Engineer: The target is an XRE-family HTH domain transcriptional regulator from Mesorhizobium sp. RMAD-H1.

Target sequence: MLPFASNLRRRAEELGIPNAEVARRVGLSERRYANYVSGKREPDLATLVRIAEVLGTSPNSLLTDQARKEAQSIKALLQDRLRIAASLMDERSLEITVIQAEAIASVENWKSHPD

Starting antibody Fv, numbered sequentially along each chain: VH: EVQLQQSGPELVQPGASVKISCKTSGYNFLNLTIHWVKQSHGKSLEWIGGIEPGFDYTSYKQSFKDKATLTVDKSSSTAYMELNSLTSEDSAVYYCATSDDDYWGQGTLVTVSA VL: DILLTQSPAILSVSPGERVSFSCRASQSVEDELHWFQQRINGSPRLLIEYTSERASGIPSRFSGSGSGTDFTLTINSVESEDIADYYCQQDYGSPETFGSGTKLEIK

The two are predicted to dock like this:
């Protein structure tokens, strides 16, 4: 997959971690990891998850177009702000927030079918 | 196509140093990892170490840590290996290769005169 | 270091014969066992990686098998161009190591 290999290279550069060290942290040989970085091969799903963990990111971030990573849309920015706010809430506050968010989301579905 | 072109043969005296070059082409140098391998006459291959030019990161087999120094020149897309304090046991053919072993240099013969 | 023991040291066969090369590791290397060909005056050439996966451009007469500690490279029908030394190599453990090699001769 085209974006995966480039996302691996970019993320390692952002973290300042050599690819050999990423491989070591994941539990892969340098050859096996180099094949992922070059785009020659792709990991299985379990290995993808371990790579994402070592790189401090998610499988989605590695598998999708990173040109949209900065959330250049207002919607993506607001989604990030909501996620951050939720991480600061206790369980009761989070439950209330979820109930409100789900109620709002239900209304948005009605806008698609006003009649 | 990736190509690795090594410098020519070296005839050197004991105690001297030698610096072998490995010029790369056909690929982004900063994305390569270059490994070095020694092959003494009539003997098997021995891994020396590797370098990632994009991170200035090197690793060495323990027995070569005080013998070999790996460097790069990013502007010329060239990797180097310097061997110091040469003895007759350092006489060998030395190869550079990409870490996936798909591409190898032609080898550099180093002969340490008696 | 993980020791790779190759046997025999020399194989002599006629063109068209099937030949097998043995490589035994001193401890499990899982599937991280690779095979190289080196012709006289040539550089090593990757033949098989990960035990059984042929490298790009390698003819189908070359195949690999095994797992753990015991590995085999096979040439189904030897051709004159296959005269070379053959090495196994592992990079499961650090440092990576090579076997002592097997020379293939054609009668």
């Amino acid at each position: 997959m085209l974006p995966f290999a480039s996302n691996l290279r970019r993320r390692a550069e952002e973290l300042g971690i050599p690819n050999a060290e990423v491989a070591r942290r994941v539990g892969l040989s340098e050859r096996r990891y180099a094949n992922y970085v070059s785009g020659k091969r792709e990991p299985d799903l379990a290995t993808l998850v371990r790579i994402a963990e070592v790189l401090g990111t998610s499988p989605n971030s590695l598998l999708t177009d990173q040109a949209r990573k900065e959330a250049q849309s207002i919607k993506a920015l607001l989604q990030d702000r909501l996620r951050i706010a939720a991480s600061l809430m206790d369980e009761r506050s989070l439950e209330i927030t979820v109930i409100q968010a789900e109620a709002i989301a239900s209304v948005e579905n009605w806008k698609s079918h006003p009649d | 196509e990736v190509q690795l072109q090594q410098s020519g043969p070296e005839l050197v005296q004991p105690g001297a140093s030698v610096k072998i070059s490995c010029k790369t082409s056909g690929y982004n140098f900063l994305n390569l990892t270059i490994h070095w391998v020694k092959q003494s006459h009539g003997k098997s291959l021995e891994w020396i170490g590797g370098i990632e030019p994009g991170f200035d990161y090197t690793s060495y087999k323990q027995s070569f840590k005080d013998k070999a120094t790996l460097t790069v020149d990013k502007s010329s897309s060239t990797a180097y290996m310097e061997l110091n304090s040469l003895t007759s046991e350092d006489s060998a053919v030395y190869y550079c290769a990409t870490s996936d072993d798909d591409y190898w240099g032609q080898g550099t013969l180093v002969t340490v005169s008696a | 270091d993980i020791l790779l023991t190759q046997s025999p040291a020399i194989l002599s066969v006629s063109p068209g014969e099937r030949v097998s090369f043995s490589c035994r590791a001193s401890q499990s290397v899982e599937d991280e066992l690779h095979w190289f060909q080196q012709r006289i005056n040539g550089s090593p050439r990757l033949l098989i990686e990960y035990t059984s996966e042929r490298a790009s451009g390698i003819p189908s007469r070359f195949s690999g098998s095994g797992s753990g500690t015991d590995f085999t490279l096979t040439i189904n029908s030897v051709e004159s161009e296959d005269i070379a030394d053959y090495y196994c190599q592992q990079d499961y453990g650090s440092p990576e190591t090579f076997g002592s090699g097997t020379k293939l001769e054609i009668k």

Analyst: Every structure and binding change here is computed by a model, not measured.

Engineer: Using H: and L: for the antibody chains and no prefix for the target, what does H:Asn28→Asp in CDR-H1 do?

Analyst: The predicted effect is positive. The asparagine has no stable partner, whereas aspartate forms a salt bridge with helical Arg9. Nearby H:Leu32 also settles against Ala34 and Val37, so the benefit may extend beyond the charge pair. This becomes the running best.

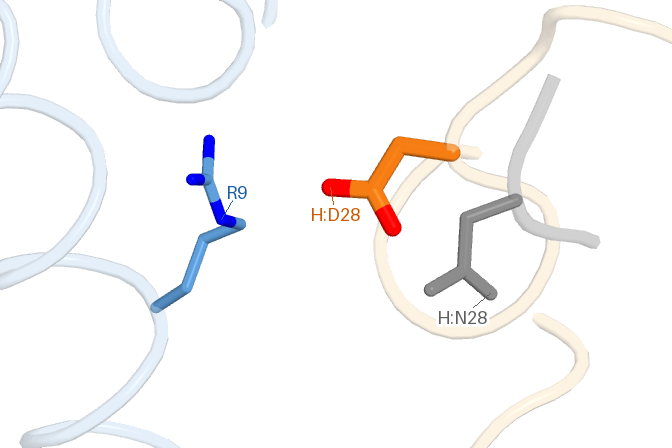
H:Asn28→Asp beside Arg9, with the old side chain gray, the new one orange and target residues blue. Here and below, any dashes link polar atoms that lie close in one sampled model; the text follows the consensus of the predictions, so the two can differ.

Engineer: What about H:Glu52→Met in CDR-H2 with L:Glu49→Lys in the framework?

Analyst: The predicted effect is strongly negative, and the model cannot place the antibody reliably. H:Glu52 normally hydrogen-bonds to the backbone of Asn19 and Ala20, which methionine cannot mimic. L:Glu49 pairs with Arg31, Lys40 and Arg41, which would probably repel lysine. Either change could be responsible.

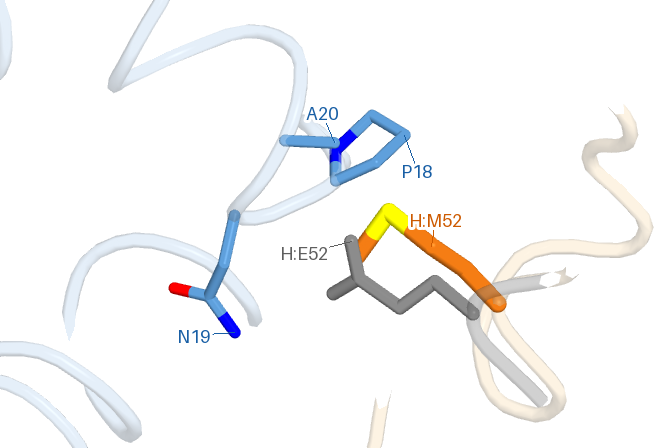
H:Glu52→Met near Pro18, Asn19 and Ala20, overlaid on the earlier design's pose.

Engineer: And H:Asp100→Thr in CDR-H3?

Analyst: The predicted effect is neutral, so aspartate stays. Threonine keeps the backbone hydrogen bond to Arg31 and trades a salt bridge with Lys40 for packing against Ala34 and Asn35, apparently an even exchange.

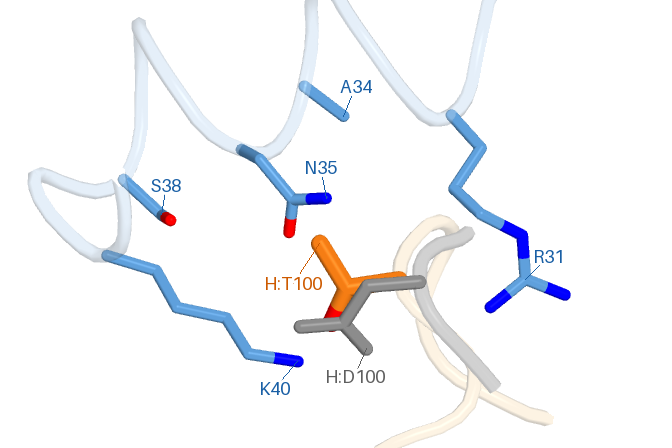
H:Asp100→Thr with Arg31, Ala34, Asn35, Ser38 and Lys40.

Engineer: How does L:Ala55→Glu in CDR-L2 fare?

Analyst: It makes no real predicted difference and is not kept. Glutamate reaches the loop residues Lys40 and Arg41, where alanine has no steady contact. But the bridges from H:Asp100 to Lys40 and H:Asp28 to Arg9 disappear, perhaps cancelling the gain.

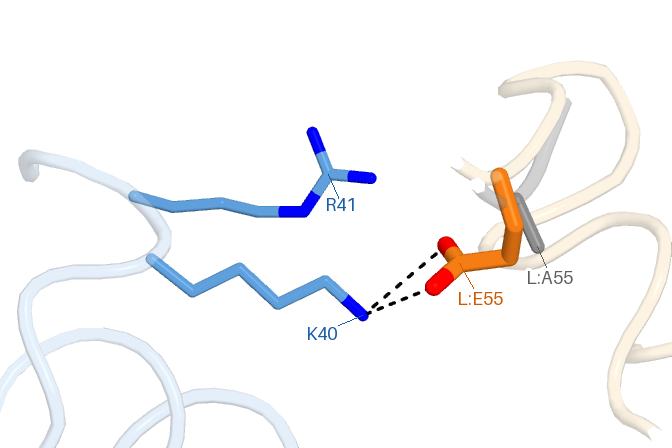
L:Ala55→Glu beside Lys40 and Arg41.

Engineer: Suppose we combine H:Phe55→Leu in CDR-H2 with L:Asp91→Arg in CDR-L3?

Analyst: That has a large negative predicted effect. Leucine still touches Gly16 and Pro18 but loses the ring's contact with Ile17. Arginine replaces a salt bridge to Arg31 with a like charge close by. Repulsion is a plausible cause, though the step does not separate the changes.

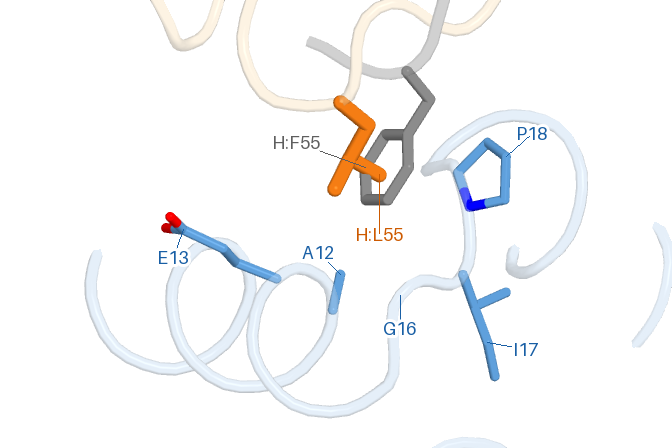
H:Phe55→Leu with Ala12, Glu13, Gly16, Ile17 and Pro18.

Engineer: What of H:Gly54→Lys in CDR-H2 with L:Asp91→Thr?

Analyst: Together their predicted effect is positive, and both enter the running best. Lysine bridges to Glu13, which glycine does not engage, and neighbouring H:Phe55 regains Ala12 and Glu13. Threonine packs against Arg31 without the old salt bridge. Neither earns sole credit, but L:91 evidently need not be acidic.

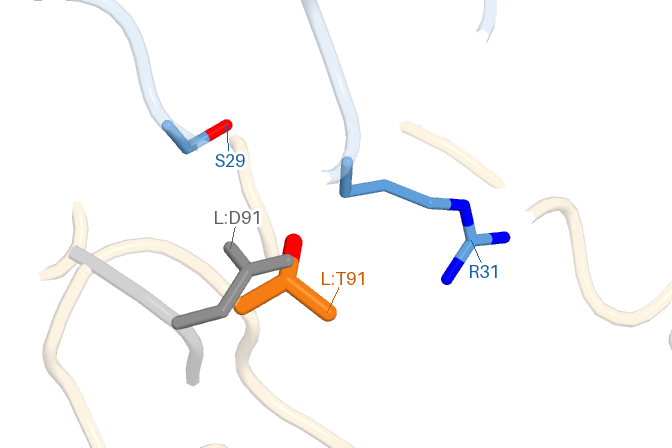
L:Asp91→Thr near Ser29 and Arg31.

Engineer: What happens with H:Asp100→Thr and L:Ala55→Glu together?

Analyst: The predicted effect is positive, and both are carried forward. Threonine adds packing on Ala34 and Asn35, while glutamate bridges to Lys40 and Arg41, although H:Asp28 loses Arg9. Each was neutral alone on the earlier design. They may complement each other, with glutamate taking over Lys40, or depend on the intervening changes.

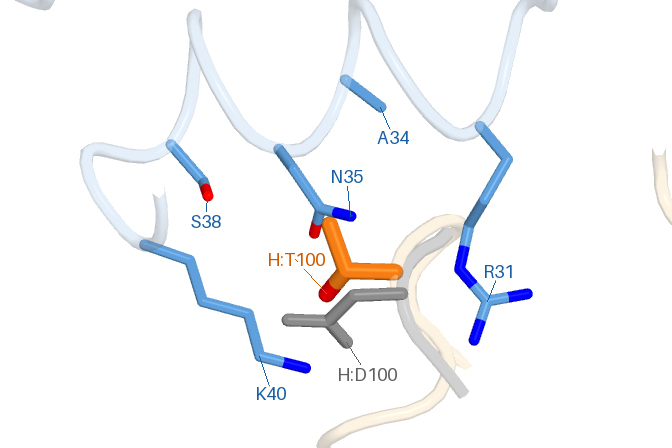
H:Asp100→Thr amid Arg31, Ala34, Asn35, Ser38 and Lys40.

Engineer: How about H:Glu52→Lys with L:Tyr50→Arg in CDR-L2?

Analyst: The predicted effect is sharply negative, with no trustworthy docked arrangement. Lysine cannot accept glutamate's hydrogen bonds from the Asn19 and Ala20 backbone. The tyrosine lies against Arg32 and Arg41, so its replacement would probably crowd positive charges together.

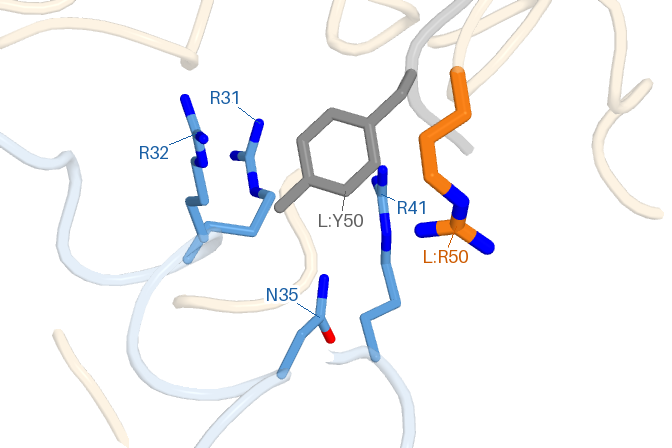
L:Tyr50→Arg with Arg31, Arg32, Asn35 and Arg41.

Engineer: And H:Glu52→Asp with L:Glu32→Asp in CDR-L1?

Analyst: Here the predicted effect is strongly negative. Both keep their charge but lose reach. H:Asp52 bonds to the Asn19 backbone yet loses Ala20 and the packing on Pro18. L:Asp32 keeps Arg32 but loses the hydrogen bond to Ser29. Length seems to matter at one or both positions.

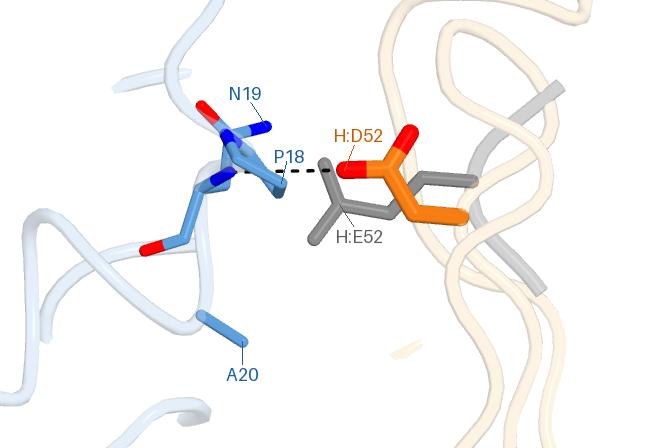
H:Glu52→Asp beside Pro18, Asn19 and Ala20.

Engineer: What comes of H:Thr100→Val with L:Tyr50→Phe?

Analyst: Predicted binding is about level, so neither is kept. Valine preserves threonine's backbone bond and packing. Phenylalanine loses the hydrogen bonds to Asn35 and the Arg32 backbone but still lies against Arg32 and Arg41. Shape appears to count for more than either hydroxyl.

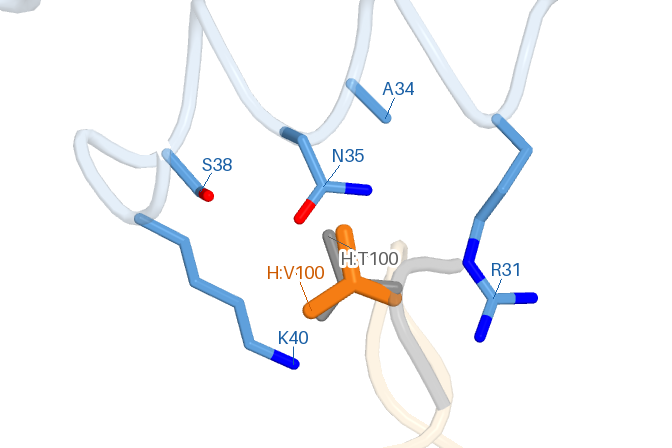
H:Thr100→Val with Arg31, Ala34, Asn35, Ser38 and Lys40.

Engineer: What does H:Asp101→Ala in CDR-H3 do?

Analyst: The predicted effect is negligible, and the running best stands. The salt bridge to Arg31 goes, and alanine only grazes that residue. Arg31 has other partners, including L:Glu49, which may make this acid dispensable.

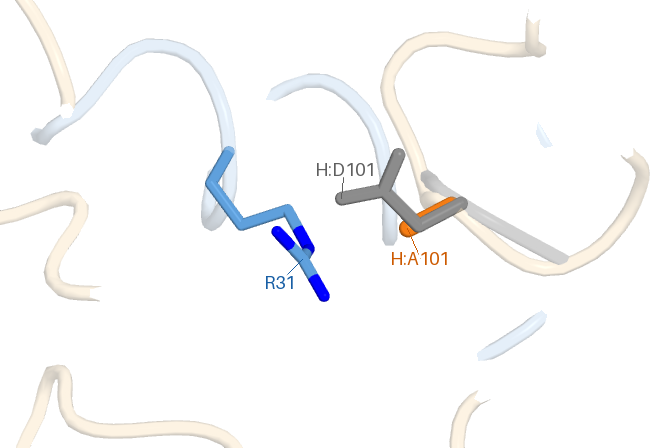
H:Asp101→Ala beside Arg31.

Engineer: And its neighbour, H:Asp102→Met?

Analyst: Again the prediction hardly moves, and aspartate stays. Methionine keeps the packing on Lys40 without the salt bridge. L:Glu49 and L:Glu55 probably satisfy that charge already.

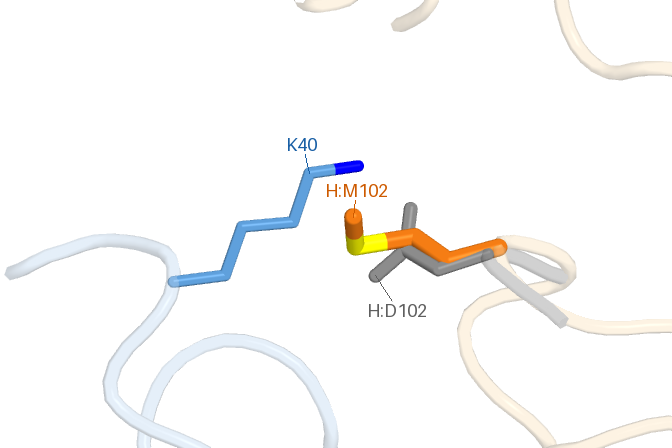
H:Asp102→Met beside Lys40.

Engineer: What about H:Ser99→Leu with H:Thr100→Pro in the same loop?

Analyst: The pair is predicted to be neutral and is set aside. Leucine rests against Arg31 and Ala34, which serine only brushes. Proline touches Ala34 and Ser38 but gives up Asn35 and the backbone bond to Arg31. H:Asp102 replaces H:Asp101 in bridging to Arg31, suggesting an adaptable loop.

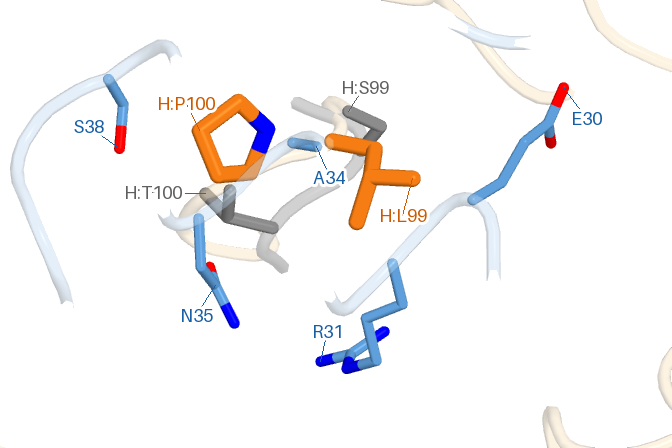
H:Ser99→Leu and H:Thr100→Pro with Glu30, Arg31, Ala34, Asn35 and Ser38.

Engineer: How does H:Tyr27→Phe in CDR-H1 turn out?

Analyst: There is no appreciable predicted effect, so tyrosine remains. It only skims Ser38, and phenylalanine has no lasting target contact, so there seems little to lose.

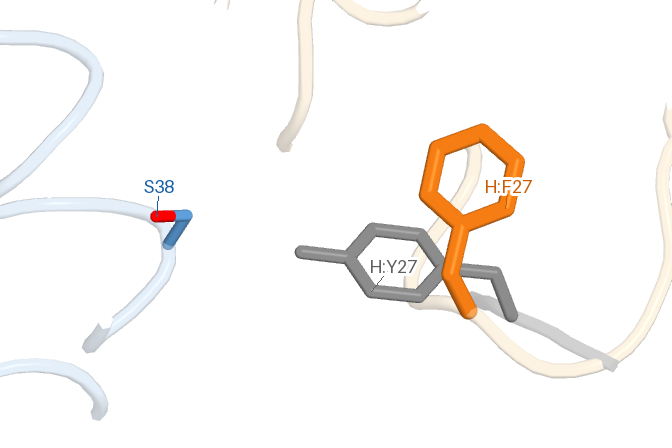
H:Tyr27→Phe near Ser38.

Engineer: And H:Lys54→Asn with H:Tyr57→Val, both in CDR-H2?

Analyst: The predicted effect is neutral, leaving the running best in place. Asparagine loses the Glu13 salt bridge, and valine retains Pro18 but not Ala20. H:Asp28 recovers Arg9, which may compensate. The lysine's bridge therefore looks optional, despite arriving in a positive step.

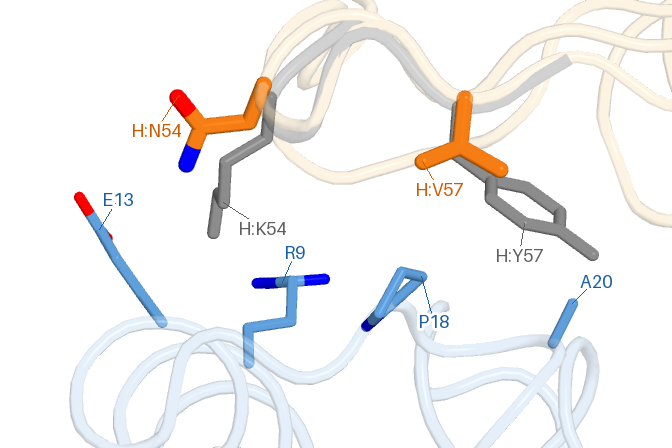
H:Lys54→Asn and H:Tyr57→Val with Arg9, Glu13, Pro18 and Ala20.

Engineer: What follows from L:His34→Trp in CDR-L1?

Analyst: Its predicted effect is negative. Both rings pack on Arg31, but with tryptophan that arginine loses its salt bridge to L:Glu49 and its bond to the H:Thr100 backbone, pairing with L:Glu96 instead. The bulkier ring probably disturbs the pocket.

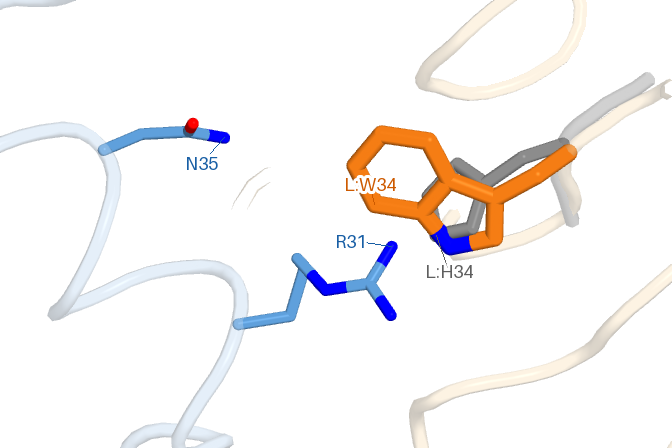
L:His34→Trp with Arg31 and Asn35.

Engineer: What about H:Phe55→His with L:Glu53→Asp in CDR-L2?

Analyst: Predicted binding is essentially unchanged, and neither is adopted. Histidine covers less surface, keeping Ile17 and Pro18, but adds a hydrogen bond to the Ile17 backbone. Aspartate bridges to Arg41, where glutamate only packs, while L:Glu55 loses its own bridge there. Both look like even trades.

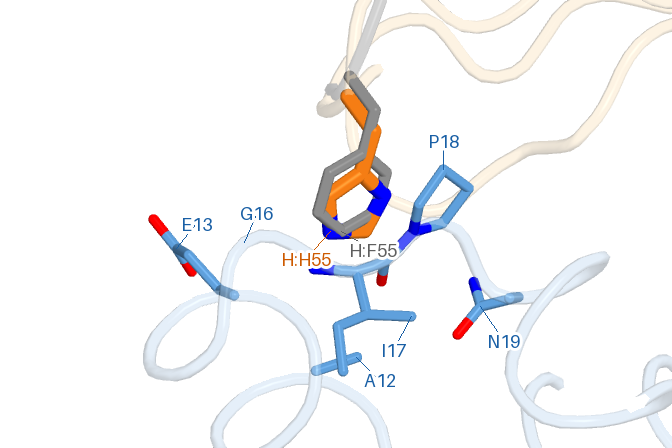
H:Phe55→His with Ala12, Glu13, Gly16, Ile17, Pro18 and Asn19.

Engineer: And H:Phe55→His with L:Glu49→Gln?

Analyst: The predicted effect is negative. Histidine again bonds to the Ile17 backbone. Glutamine hydrogen-bonds to Arg31 and Asn35 but forfeits the salt bridges to Arg31, Lys40 and Arg41. Since histidine was tolerated in the previous pairing, the lost charge is the likelier cause.

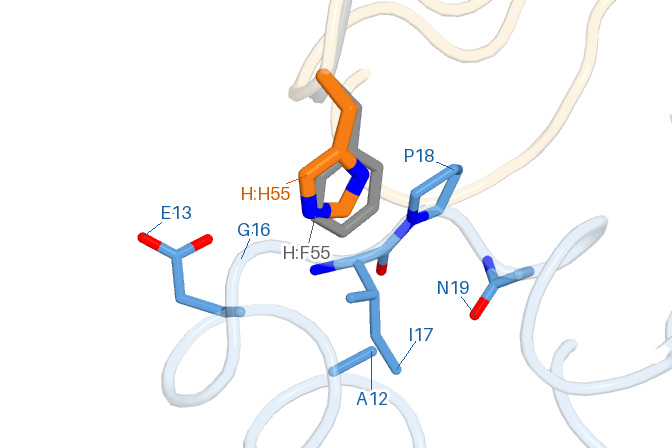
H:Phe55→His against Ala12, Glu13, Gly16, Ile17, Pro18 and Asn19.

Engineer: Which design comes out best overall?

Analyst: The one carrying H:Asn28→Asp, H:Gly54→Lys, H:Asp100→Thr, L:Ala55→Glu and L:Asp91→Thr. Its predicted effect relative to the start is strongly positive, and its interface is modelled with confidence.

Its sequence is: VH: EVQLQQSGPELVQPGASVKISCKTSGYDFLNLTIHWVKQSHGKSLEWIGGIEPKFDYTSYKQSFKDKATLTVDKSSSTAYMELNSLTSEDSAVYYCATSTDDYWGQGTLVTVSA VL: DILLTQSPAILSVSPGERVSFSCRASQSVEDELHWFQQRINGSPRLLIEYTSERESGIPSRFSGSGSGTDFTLTINSVESEDIADYYCQQTYGSPETFGSGTKLEIK

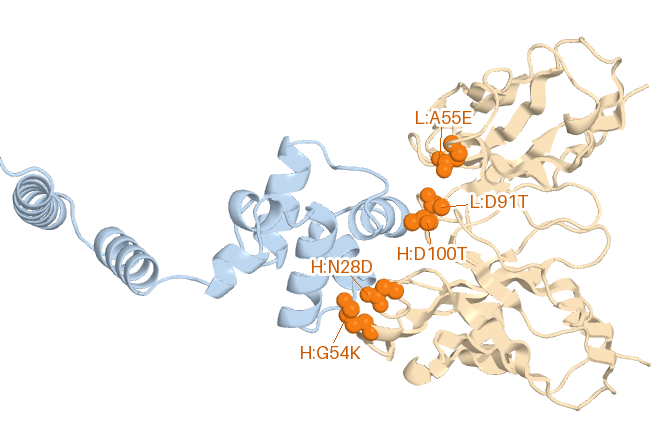
The whole final complex, with the target pale blue, the antibody pale orange and side chains that differ from the start as orange spheres.

Engineer: So what does this target want from a binder?

Analyst: The predictions favor acids facing Arg31, Arg32, Lys40 and Arg41, especially the central L:Glu49, supported by L:Glu32 and L:Glu55. They also favor an aromatic ring at L:50, a modest histidine at L:34, and compact threonine or valine at H:100 against Ala34 and Asn35.

Around Pro18, they favor a ring at H:55 and glutamate at H:52, long enough to reach the backbone of both Asn19 and Ala20. Every replacement of H:Glu52 fares badly, though always alongside another change. Aspartate at H:28 helps in the model, but its Arg9 bridge comes and goes.

Not every salt bridge is needed, as those at H:101 and H:102 can each be spared. The predictions argue against positive charge at L:49, L:50 or L:91, neutralizing L:Glu49, shortening H:Glu52 and L:Glu32 together, and crowding Arg31 with tryptophan at L:34.